Designing a minibinder against an AraC family ligand binding domain

Our target is an AraC family ligand binding domain-containing protein from Bacteroidales, possibly just one domain of it. Its site combines a helical stretch with a set of strands and their connecting loops.

The target's sequence is MDNTRDHKILFSEALKELVKSLKQRRLADVFRFVSFVAGESYGPHCHLRIELNYVKKGSCRILLEEGSVSFQEGDLMLLPPHVSHKFEAGEKGCTLMQLEFLPDK

The starting binder, 76 residues long, is MSEEEKKKKILIPLLEVIAKAIEENPNAKSADVRELSEVQEKVLEALKKGEDAEGEIEVEFHGKPPKVIKIRVKSQ

The two are predicted to dock like this:
Amino acid sequence: MDNTRDHKILFSEALKELVKSLKQRRLADVFRFVSFVAGESYGPHCHLRIELNYVKKGSCRILLEEGSVSFQEGDLMLLPPHVSHKFEAGEKGCTLMQLEFLPDK
Amino acid sequence: MSEEEKKKKILIPLLEVIAKAIEENPNAKSADVRELSEVQEKVLEALKKGEDAEGEIEVEFHGKPPKVIKIRVKSQ
Repeated sequence: MDNTRDHKILFSEALKELVKSLKQRRLADVFRFVSFVAGESYGPHCHLRIELNYVKKGSCRILLEEGSVSFQEGDLMLLPPHVSHKFEAGEKGCTLMQLEFLPDK
Repeated sequence: MSEEEKKKKILIPLLEVIAKAIEENPNAKSADVRELSEVQEKVLEALKKGEDAEGEIEVEFHGKPPKVIKIRVKSQ
């Protein structure tokens, strides 16, 4: 009866569900701007939501168990469901255009 | 066509190509989206918000299986 424990959605499957959702919705209704001050960090955490972030201003990086990935202005970031990660804004802060999508049947 | 519709026509095919690349080569370090030249140009415009730029769309898969994906427009 606990369906959340069985919700191990592969990255590619989550992307296909996101595409289906985006075909039916306006981007203005799903993306938002989120700003972080220099050095601001969150996590480590994991969640069921897929994250799509466009780095509008500044820079950031995502820390994983096996290393970190840096993102600069103009980069697009995809984070799959159930992946533990930590976010760090760069030394000049970071503004993201962000979409969070809960993959669901 | 509205600006919203233009962005969807770019983003959706890009996400479809990425999903397919993950399914076909889950351990690949990157994917080449150059064969989607129409998508590549429109993605460049949408993501750069009006900059005049041409370049390749580079997709990097980090982790095995992928745990984060970076999509970057390479400057010429």

Every structure and binding change here comes from computation rather than laboratory measurement. Each mutant is made from the best design so far, the incumbent, and compared with it. Mutations are always in the binder, and because they come in groups, credit and blame are shared.

At the start, the binder's first helix lies against the target's helical stretch, while I69 and I71 in its third strand form backbone hydrogen bonds with target L78 and L76.

We begin with I to V at position 18, S to V at 30 and D to K at 32. Predicted binding is far stronger, and this becomes the incumbent. The pose shifts, and positions 30 and 32, previously without stable contacts, join the interface. V30 nestles among target L64, V69 and L79. K32 hydrogen bonds to the backbone of target S70 and lies along F71 and D75. A hydrophobic residue in a hydrophobic patch, and a positive charge replacing a negative one near an aspartate, plausibly explain the gain. The smaller V18 only grazes target L15 and L78.

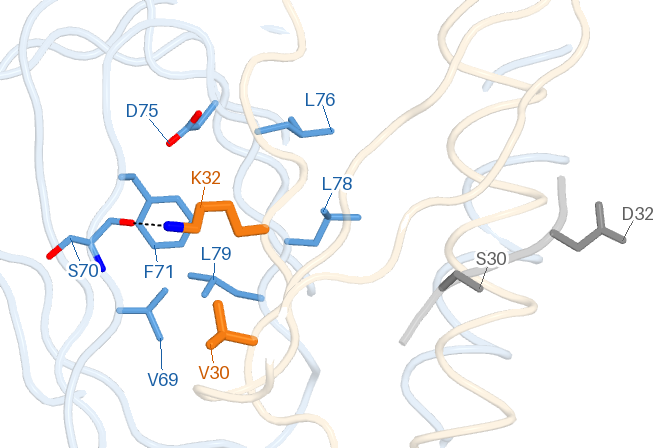
S to V at 30 and D to K at 32 near target V69, S70, F71, D75 and L79, with the old binder laid onto the new pose, old side chains gray, new ones orange and target residues blue. These views use one predicted model apiece and draw its polar contacts as dashes; the description keeps to bonds found in a majority of the models.

Now take E to S at position 4 and A to F at 28. The pair is predicted to be tolerated, with about no change, so the incumbent stays. Position 4 touches the target only lightly either way. F28 reaches target F11, L78 and P80, but the binder's first helix loses contacts with target L27 and L52, which may cancel any benefit.

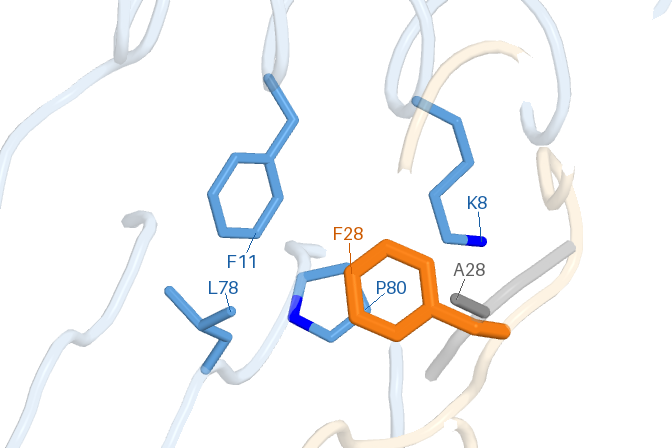
A to F at 28, with target K8, F11, L78 and P80.

With K to R at position 8, K to Q at 32 and L to Q at 36, the predicted effect is negative. R8 loses lysine's hydrogen bond to the backbone of target R25. Q32 hydrogen bonds to target S70 and D75 but brings no positive charge, and Q36 gives up a faint contact with target L76. The lost bond and charge are plausible costs.

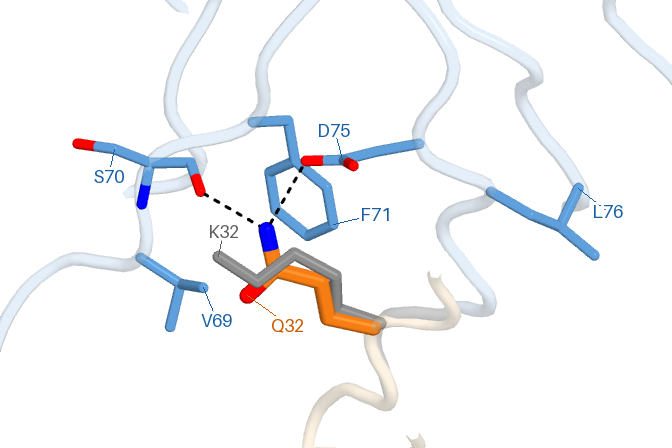
K to Q at 32, with target V69, S70, F71, D75 and L76.

E to N at position 35 with H to L at 62 is favored by the calculation, and both are carried forward. Position 35 has no lasting contact before or after. In a binder loop, H62 lay against target L64 and E66, whereas L62 meets E66, G67 and V69. Leucine may be a better neighbor for that valine.

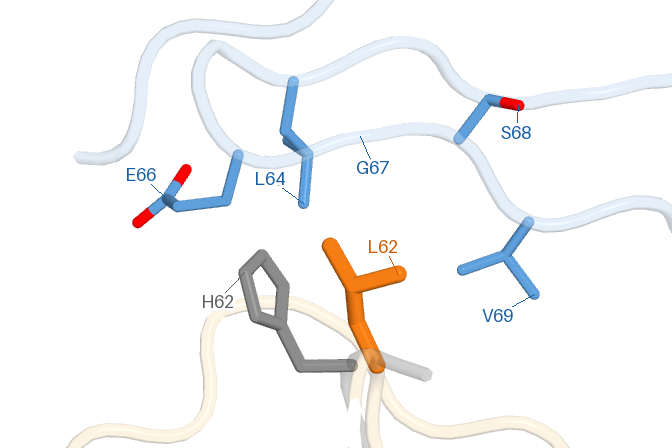
H to L at 62, with target L64, E66, G67, S68 and V69.

L to F at position 14 with A to P at 31 is predicted to be very damaging. F14 makes firmer contact with target L76. P31, in the binder's first strand, keeps a backbone bond with target L78 and adds contact with F11. Those contacts do not explain the drop, though proline lacks an amide hydrogen and generally suits strands poorly.

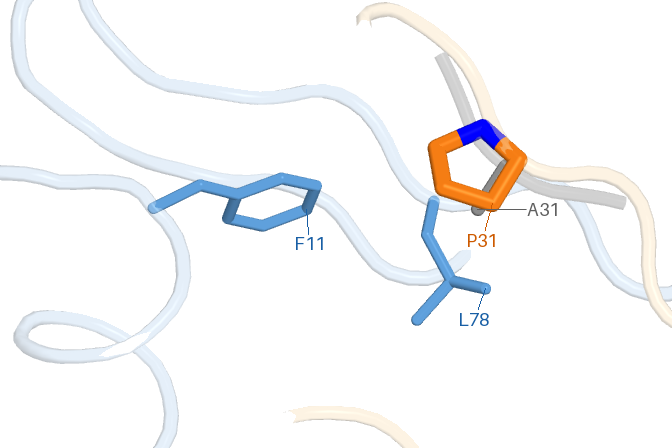
A to P at 31, with target F11 and L78.

Next come V to P at position 18 and A to N at 31, which are expected to hurt badly. No reliable bound arrangement emerges, so we can only reason from the incumbent, where both positions touch target L78. Proline probably disrupts the first helix, and asparagine would put a polar group against a hydrophobic surface.

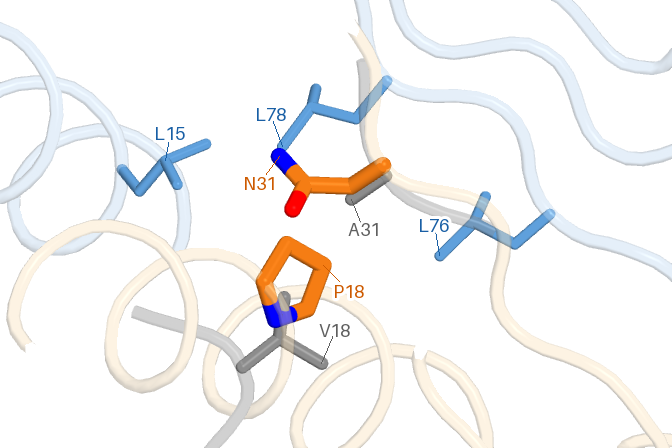
A to N at 31 and V to P at 18, with target L15, L76 and L78.

For L to V at position 15 and A to Y at 31, predicted binding is much weaker. The shorter V15 still touches target L15 and V19 but no longer reaches L52. Y31 keeps the backbone bond to target L78 and spreads onto F11 and P80, while binder K8 loses its hold on target K23. Extra bulk here may nudge the helix out of place.

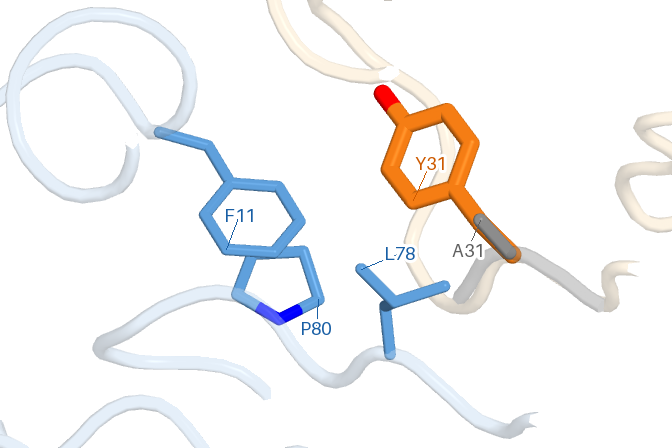
A to Y at 31, with target F11, L78 and P80.

A to E at position 19 with L to A at 36 is predicted to be advantageous, giving a new incumbent. A19 touched target L15 and K16, while E19 touches S12 and L15. L36 rested on target Y54 and L76, whereas A36 forms a backbone bond with G74. Binder N35 and S37 also gain backbone bonds, to target D75 and G74 respectively. The smaller side chain may let the two backbones draw closer.

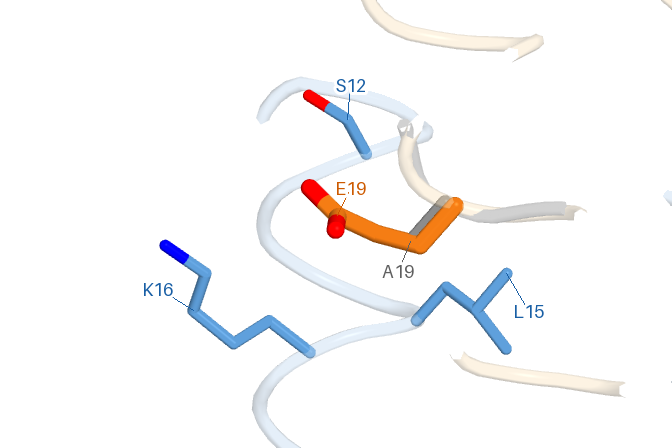
A to E at 19, with target S12, L15 and K16.

Consider V to P at position 30, Q to M at 40 and L back to H at 62. The calculation strongly disfavors them. P30 loses target V69 and F71 and touches P80 instead. M40 cannot keep glutamine's hydrogen bond to target Y54, and H62 trades target E66 for L64. Poorer filling of the hydrophobic patch and the lost bond could both contribute.

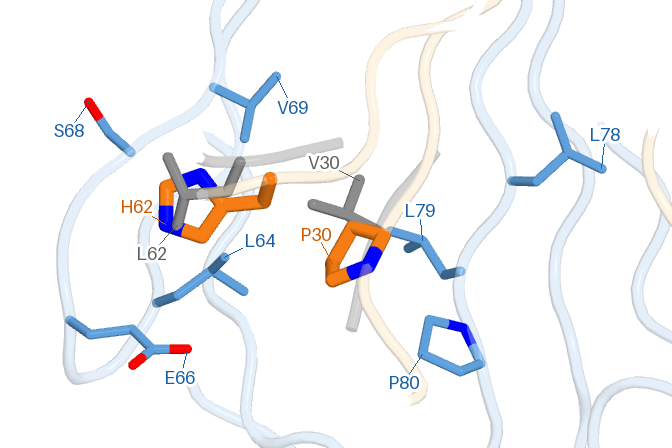
V to P at 30 and L to H at 62, with target L64, E66, S68, V69, L78, L79 and P80.

E to V at position 4 with K to I at 32 is expected to hurt. E4 now lies against target R26 and L27 and bonds to the L27 backbone, all of which valine loses. I32 adds contact with target M77 but drops the hydrogen bond to S70. Added hydrophobic contact apparently does not repay the missing polar interactions.

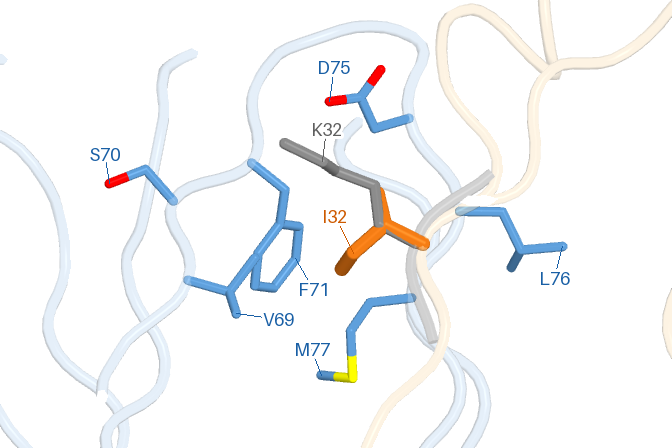
K to I at 32, with target V69, S70, F71, D75, L76 and M77.

When we change I to L at position 22 and L to V at 62, the predicted effect is negative. Binder L22 meets target F11 and S12 just as isoleucine did. V62 keeps target V69 but loses E66 and G67, suggesting that valine is too short to cover this turn.

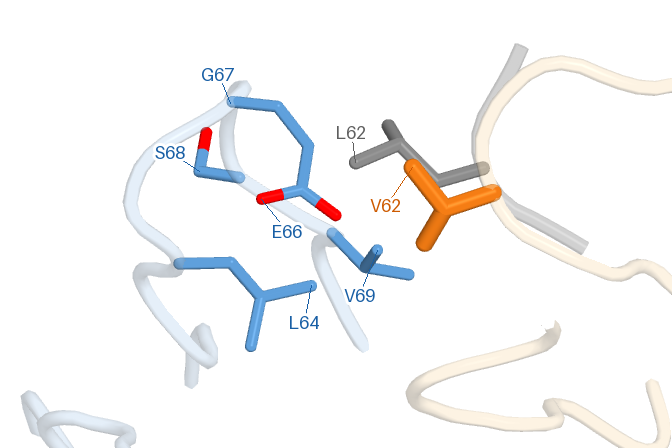
L to V at 62, with target L64, E66, G67, S68 and V69.

L to K at position 15 with I to L at 22 is predicted to be severely damaging, and the calculation finds no dependable pose. In the incumbent, binder L15 sits among target L15, V19 and L52. Burying a charge there is the likely problem, though the mutation at 22 may add to it.

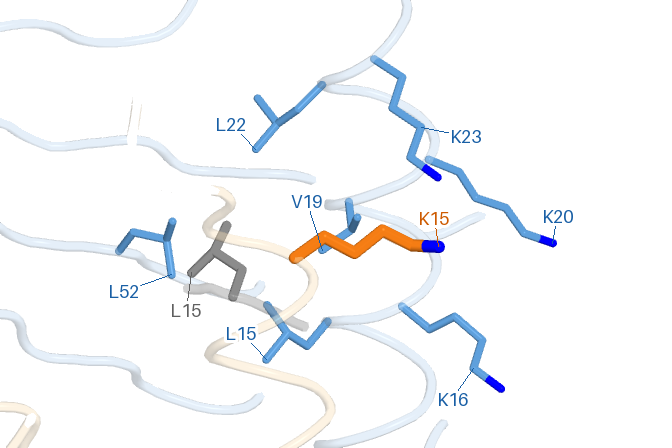
L to K at 15, laid onto the earlier design's pose, with target L15, K16, V19, K20, L22, K23 and L52.

Now we try L to I at position 14 and V to I at 33. Predicted binding is weaker. Position 14 still just brushes target L76, and I33 keeps valine's backbone bond and contact with that residue. Nearby, binder A31 loses its packing against target L78, and binder K29 loses target L64. The larger side chain may lift the strand, but the contacts offer no clear cause.

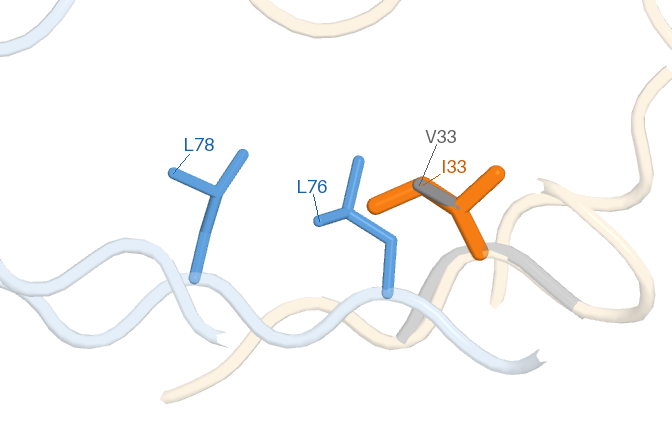
V to I at 33, with target L76 and L78.

K to L at position 29 with K to A at 32 is disfavored by the calculation. L29 still touches target E66 and V83 but loses L64 and the salt bridge to E66. A32 keeps only target F71, giving up V69, D75 and the bond to S70. Both lysines seem useful for their long stems as well as their charged tips.

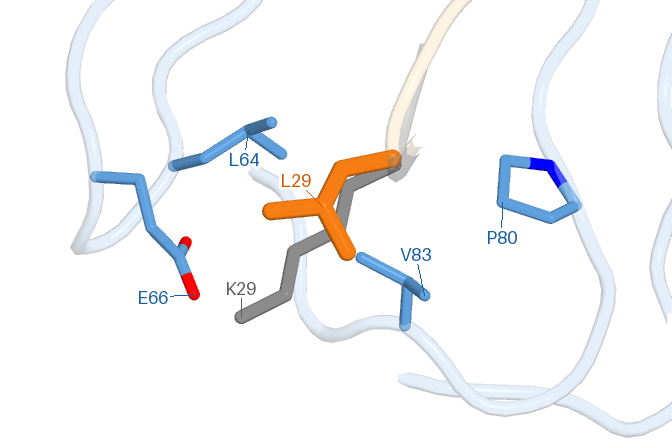
K to L at 29, with target L64, E66, P80 and V83.

With L to M at position 15 and I to M at 22, the predicted effect is strongly negative. M15 keeps target L52 but exchanges L15 and V19 for L18 and L78. M22 adds target L15 to F11 and S12. Meanwhile binder E4 and K8 lose hydrogen bonds to the target backbone, so the flexible methionines may reseat the helix unfavorably.

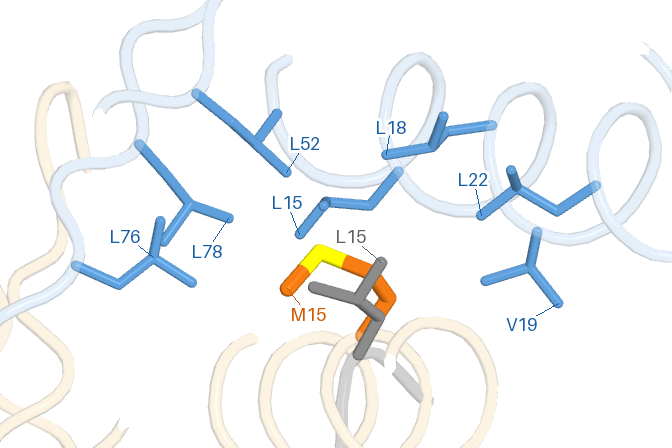
L to M at 15, with target L15, L18, V19, L22, L52, L76 and L78.

E to L at position 4 with I to Y at 12 is expected to hurt greatly. L4 loses target R26 and the backbone bond to L27. I12 simply touched target K23, whereas Y12 hydrogen bonds to the backbone of L22 and K23, and binder K8 loses those same bonds. Tyrosine appears to displace an existing anchor.

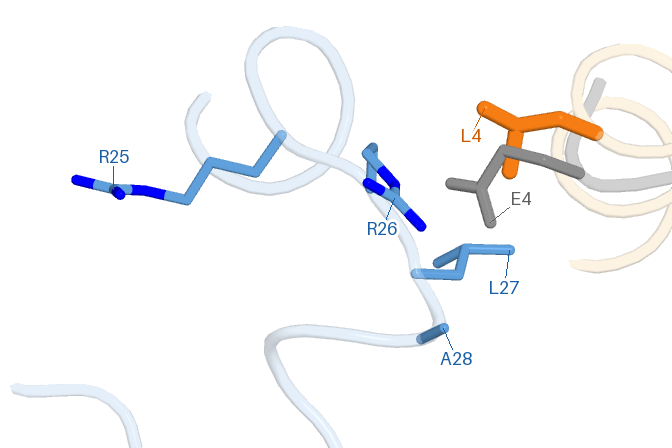
E to L at 4, with target R25, R26, L27 and A28.

The best design is therefore the mutant that introduced E19 and A36, which also carries V18, V30, K32, N35 and L62. Its predicted binding is far stronger than the starting design's, and its interface is modelled with confidence.

Its sequence is MSEEEKKKKILIPLLEVVEKAIEENPNAKVAKVRNASEVQEKVLEALKKGEDAEGEIEVEFLGKPPKVIKIRVKSQ

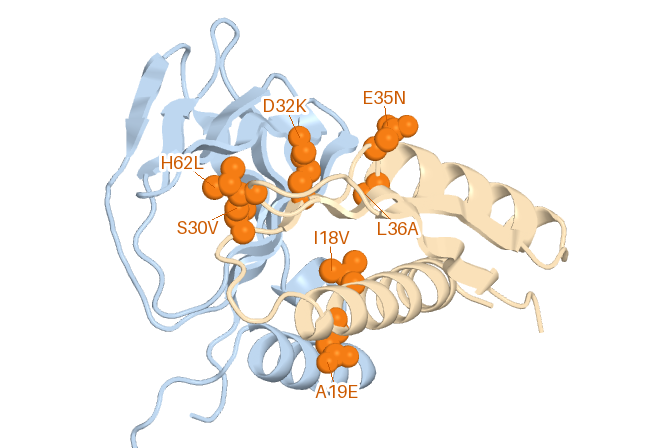
The whole final complex, with the target pale blue, the binder pale orange and side chains that differ from the start as orange spheres.

So what does this target want? The predictions favor a binder strand paired along its edge, with a small A31 bonded to target L78, V33 bonded to target L76, and a compact A36 where the backbone meets target G74. They favor hydrophobic V30 and L62 around target V69, lysines at 29 and 32 near target E66 and D75, and Q40 bonding to target Y54.

On the binder's first helix, they favor L15, V18 and I22 against the target's hydrophobic face, with E19 beside target S12, and E4 and K8 hydrogen bonding to the backbone between target L22 and L27.

Remembering that no mutation was tested alone, the predictions argue against proline at binder positions 18, 30 or 31, bulk at 12 or 31, a charge or a different shape at 15, and trading polar anchors for hydrophobic contact.